The target was a bacterial glutaredoxin domain-containing protein.

Target sequence: MIKSDSKVLIYSTSWCGPCSNAKRLLKEKGIMYVEIDIEEKGMSRGDLFNITGGRTVPQIVVDGETIGGYDNLTDLDSNGLLIS

Starting minibinder sequence: GYSLEQVKATAREIAREFEKEEDREVVNRWIDEATSVEEANYVLHVVVLMLVAIESPADKERVIALIRAGRHDEAAALALELAEREYEERRANQ

Every structure and binding outcome described here came from computational prediction, not from measurement.

## Candidate 1: Leu49His

Swapped into the starting design, Leu49His was predicted to impair binding. Neither version could be placed reliably on the target, so contacts could not explain the cost of this more polar side chain in binder helix 3.

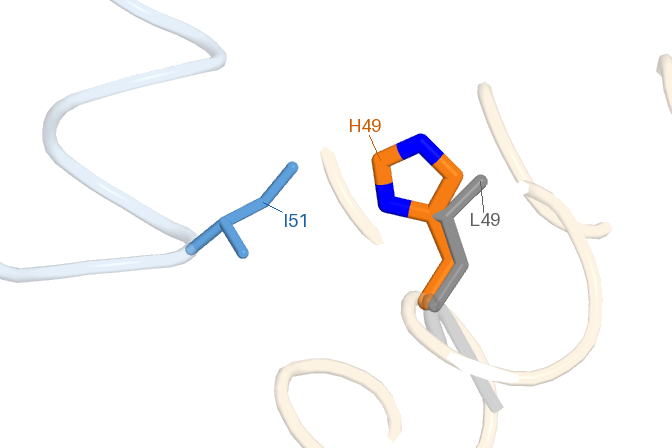
Leu49His near target Ile51, with the old binder laid onto the new pose, the old side chain gray, the new one orange and target residues blue. Throughout, dashed lines are the polar contacts of just the one model drawn; only those that persist from model to model count as bonds in the text.

## Candidate 2: Ala77Gln

With Ala77Gln in helix 5, the target was predicted to be engaged about as well as before. The longer, polar side chain left the binding mode unresolved and was not kept.

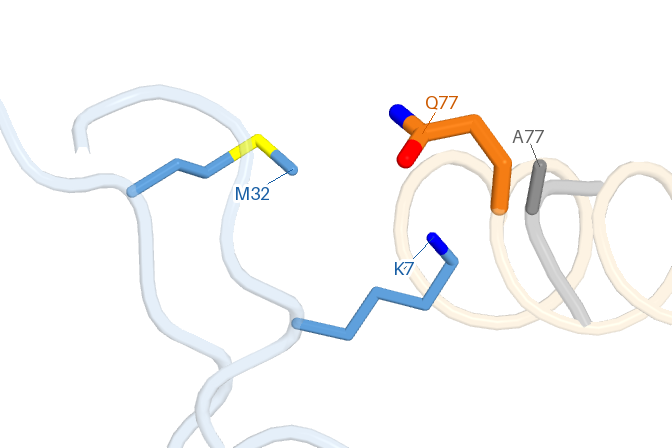
Ala77Gln with target Lys7 and Met32.

## Candidate 3: Val48Pro

In terms of predicted binding, Val48Pro made the binder inferior to the running best. There were no trustworthy contacts to interpret, but proline lacks a backbone amide hydrogen and may have disturbed helix 3.

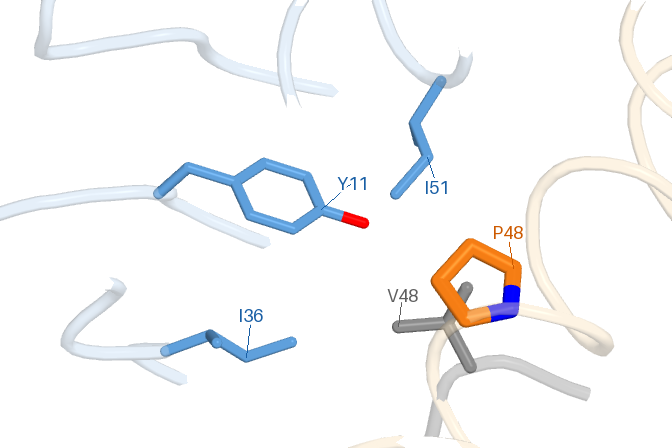
Val48Pro with target Tyr11, Ile36 and Ile51.

## Candidate 4: Val52Thr

The Val52Thr variant's computed affinity was about that of the running best. Threonine preserved valine's branched shape in helix 3 while trading a methyl for a hydroxyl. The docking stayed uncertain, and valine remained.

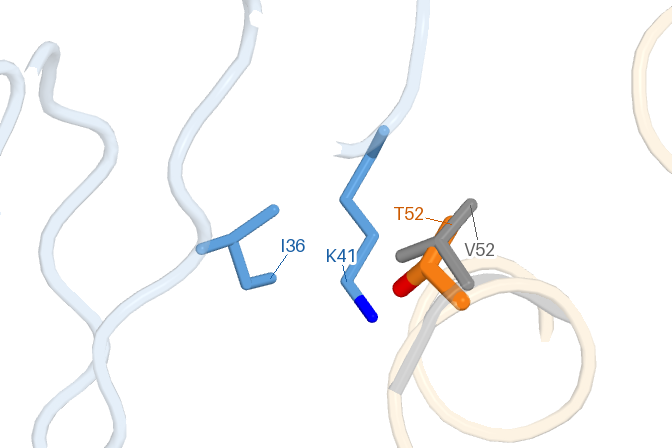
Val52Thr with target Ile36 and Lys41.

## Candidate 5: Leu49Trp

Introduced into the running best, Leu49Trp weakened modelled binding. The large indole may have fitted this helix 3 site less well than leucine, although neither complex was defined well enough to show why.

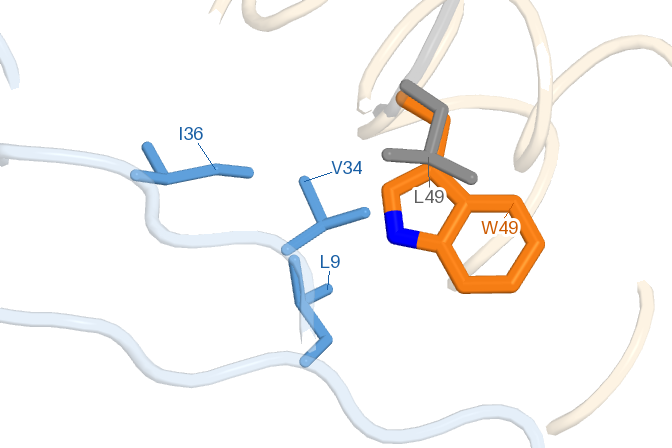
Leu49Trp with target Leu9, Val34 and Ile36.

## Candidate 6: Tyr2Arg

With Tyr2Arg in place, the target was predicted to be engaged better, and this candidate became the running best. The binder now settled into a credible orientation, with Arg2, in its N-terminal loop, hydrogen-bonding to the backbone of target Asn50 and Ile51. Arginine's donors suit backbone carbonyls, though the benefit could equally have come from removing tyrosine.

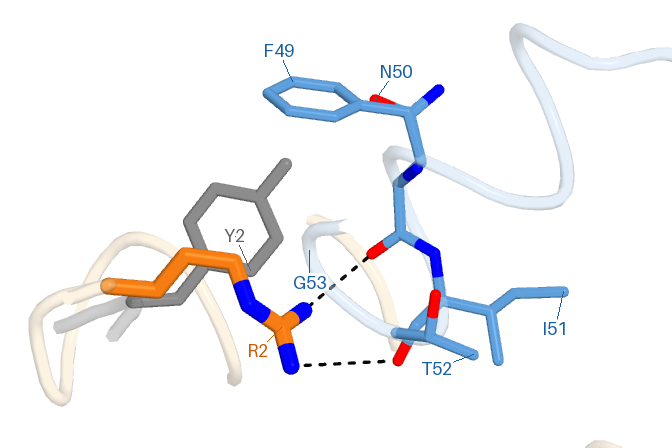
Tyr2Arg with the target stretch from Phe49 to Gly53.

## Candidate 7: Leu44Phe

For predicted binding, Leu44Phe left the binder far inferior to the running best. Leu44 in binder helix 3 had rested against target Ile51, and with phenylalanine the complex lost its defined arrangement. The rigid ring was probably too bulky for that aliphatic contact.

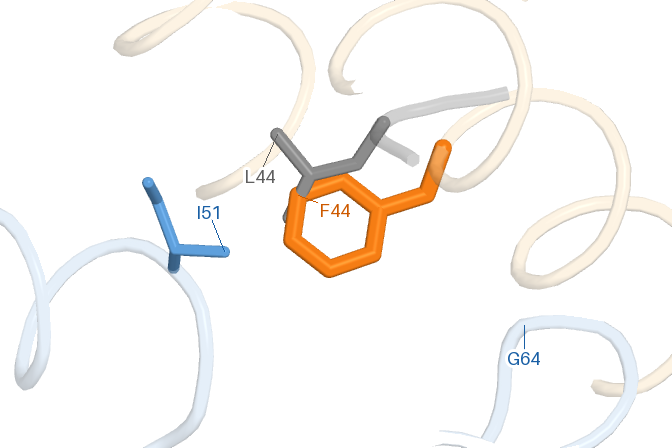
Leu44Phe with target Ile51 and Gly64.

## Candidate 8: Leu80Ile

The expected affinity of the Leu80Ile variant was essentially unchanged. Both isomers lay against target Lys7 from helix 5, offering similar hydrocarbon surfaces. An added contact between binder Glu88 and target Met32 brought no evident benefit, and leucine stayed.

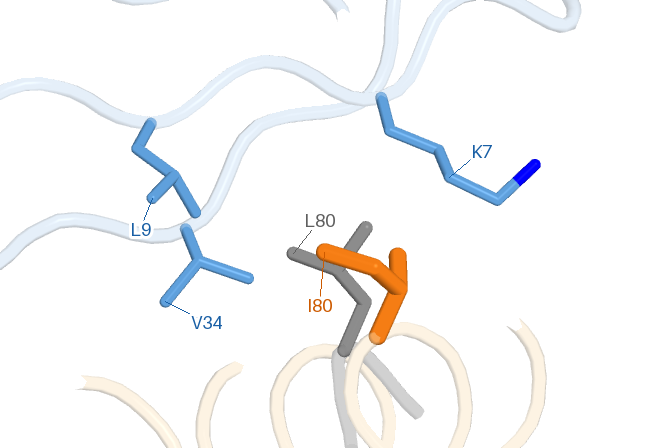
Leu80Ile with target Lys7, Leu9 and Val34.

## Candidate 9: Ala83Lys

Placed in the running best, Ala83Lys severely impaired predicted binding. The alanine methyl in helix 5 had sat against target Val34, whereas the lysine variant had no reliable placement. This close, nonpolar approach likely could not accommodate a long, charged side chain.

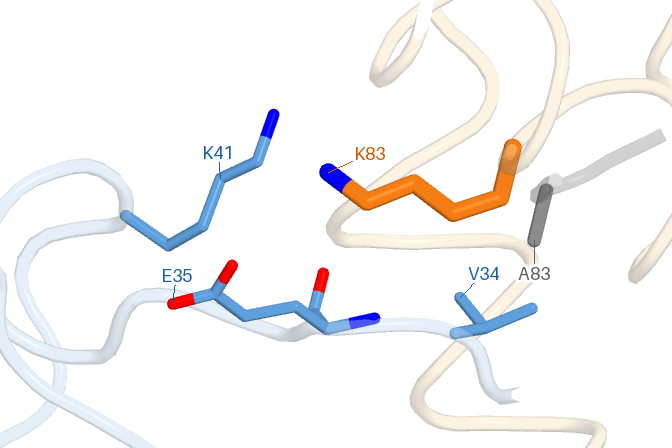
Ala83Lys with target Val34, Glu35 and Lys41.

## Candidate 10: Val52Leu

With Val52Leu, modelled engagement of the target improved, and the substitution joined Tyr2Arg in the running best. Binder residue 52 kept its backbone hydrogen bond to target Lys41 but stopped packing against it. Binder Arg2 and Thr10 gained contacts with target Gly53 and Ile51, respectively, while binder His45 lost its packing against target Ile51 and Val61, and binder Leu49 eased off target Leu9. This mixed exchange suggested a small reseating without clearly explaining the gain.

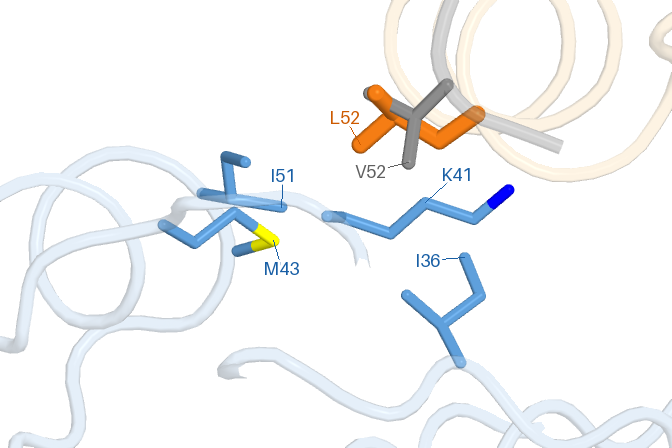
Val52Leu with target Ile36, Lys41, Met43 and Ile51.

## Candidate 11: Leu49Gln

In computed binding, Leu49Gln was inferior to the running best. Glutamine packed against target Leu9, which leucine had only grazed, and binder His45 gained contact with target Ile51, including a hydrogen bond to its backbone. However, binder Arg2 lost contact with target Thr52, and binder Thr10 lost its hydrogen bond to the target Asn50 backbone. Those losses, or a polar amide beside a hydrophobic side chain, may have outweighed the gains.

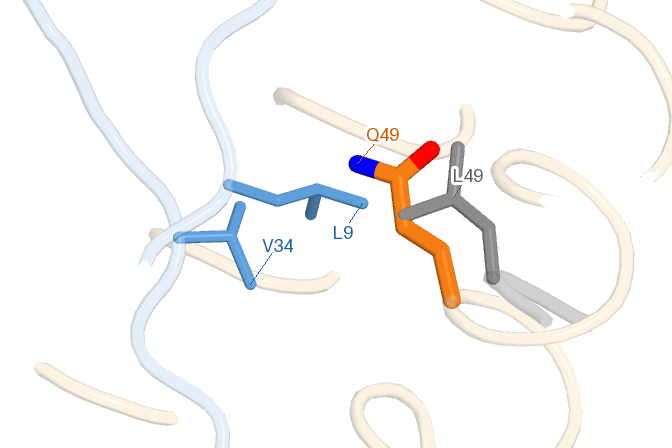
Leu49Gln with target Leu9 and Val34.

## Candidate 12: Leu80Gln

The Leu80Gln variant's predicted affinity was far higher, and it became the running best. Glutamine preserved the packing against target Lys7 and added a hydrogen bond to the backbone of target Val8, a strand residue. Binder Leu49 regained target Leu9, and binder Glu84 met target Met32. The amide plausibly anchored helix 5 to the strand in a way no hydrocarbon side chain could.

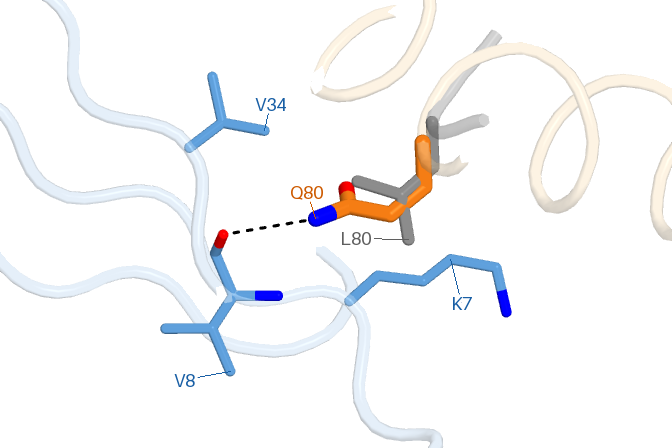
Leu80Gln with target Lys7, Val8 and Val34.

## Candidate 13: Leu49His

Swapped into this running best, Leu49His sharply reduced predicted binding. Histidine still touched target Leu9, and binder His45 gained target Val61, but binder Thr10 lost its packing against target Ile51, and binder Gln80 lost its hydrogen bond to target Val8. A polar ring here seemed to unsettle other parts of the interface.

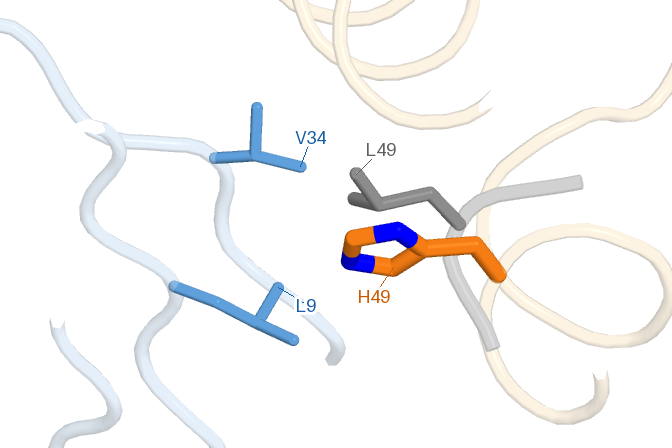
Leu49His with target Leu9 and Val34.

## Candidate 14: Ile14Phe

With Ile14Phe in helix 1, the target was engaged about equally well in the prediction. Either hydrophobic side chain reached target Ile51, although binder Thr10 lost its packing there and its hydrogen bond to target Asn50. The larger ring may have compensated, but it was not carried forward.

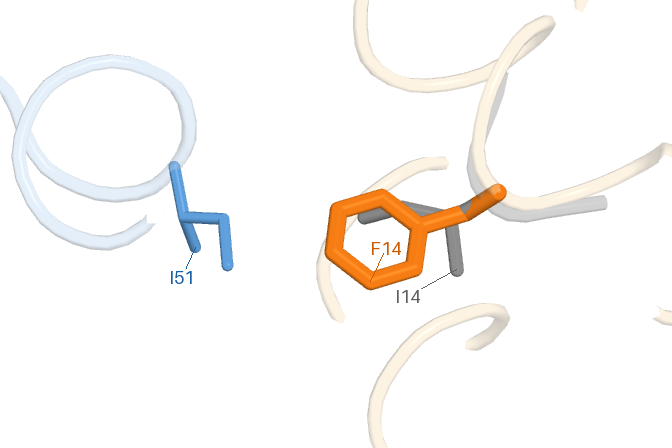
Ile14Phe with target Ile51.

## Candidate 15: Arg2Leu

In terms of modelled binding, Arg2Leu was on par with the running best. Arginine had hydrogen-bonded to the target backbone and packed against target Asn50 and Thr52, whereas leucine simply lay against target Phe49, Asn50 and Gly53. Packing could apparently replace the hydrogen bonds, so the charge seemed dispensable. Arginine was retained.

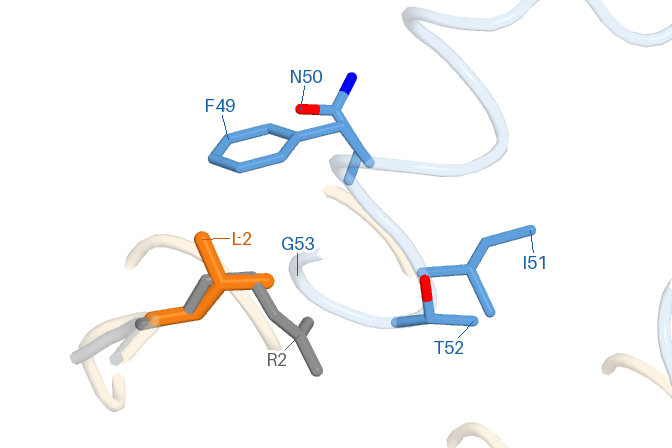
Arg2Leu with the target stretch from Phe49 to Gly53.

## Candidate 16: Ala77Val

Computed affinity for the Ala77Val variant was about the same, so alanine stayed. Valine made fuller contact with target Lys7, which alanine had only brushed. Together with the earlier glutamine result, this suggested a tolerant position that contributed little.

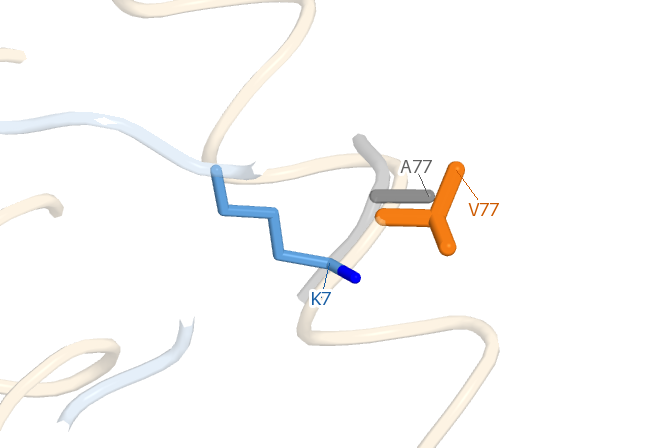
Ala77Val with target Lys7.

## Candidate 17: Gln80Met

Introduced into the running best, Gln80Met was predicted to weaken binding. Methionine packed against target Lys7 and Val34 but gave up the hydrogen bond to target Val8. Binder Glu84 gained a salt bridge to target Lys7, while binder Thr10 lost its bond to target Asn50 and binder His45 left target Leu9. As with leucine and isoleucine, nonpolar packing apparently could not match the amide.

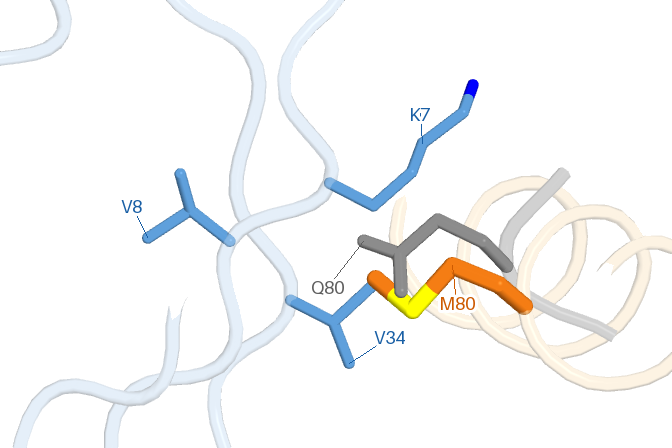
Gln80Met with target Lys7, Val8 and Val34.

## Candidate 18: Val48Lys

With Val48Lys in place, predicted engagement was far worse than with the running best. Valine had nestled against target Tyr11 and Ile51, and with lysine no dependable complex emerged. Burying a charge in that hydrophobic patch was the likely cost.

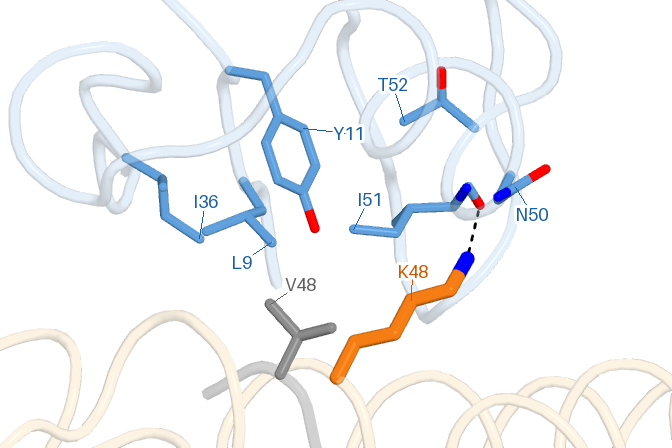
Val48Lys with target residues including Leu9, Tyr11, Ile36 and Ile51.

## The overall best and what the target wants

The best of the series was Tyr2Arg+Val52Leu+Leu80Gln, which had a confidently modelled interface and was predicted to bind far better than the start.

Final sequence: GRSLEQVKATAREIAREFEKEEDREVVNRWIDEATSVEEANYVLHVVVLMLLAIESPADKERVIALIRAGRHDEAAALAQELAEREYEERRANQ

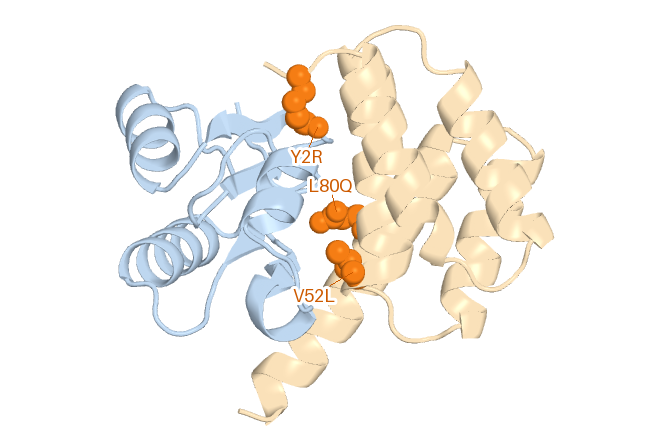
The final complex, with the target pale blue, the binder pale orange and side chains that differ from the start as orange spheres.

The predictions favored moderately sized aliphatic side chains along binder helix 3: Leu44 against target Ile51, Val48 against target Tyr11 and Ile51, Leu49 against target Leu9, and Leu52 against target Ile36. Binder Thr10 and Ile14 also covered target Ile51, while arginine or leucine served at binder position 2, beside target Asn50.

On helix 5, they favored glutamine at position 80, bonding to the target Val8 backbone, and a small alanine at position 83 against target Val34. Binder Glu84, Tyr87, Glu88 and Arg91 extended the interface along target Met32 to Glu35, but were never varied.

Binder positions 14 and 77 tolerated the substitutions tried. The changes to avoid, by these predictions, were lysine at binder position 48 or 83, proline at 48, an aromatic ring at 44, polar or bulky residues at 49, and a nonpolar replacement for the amide at 80.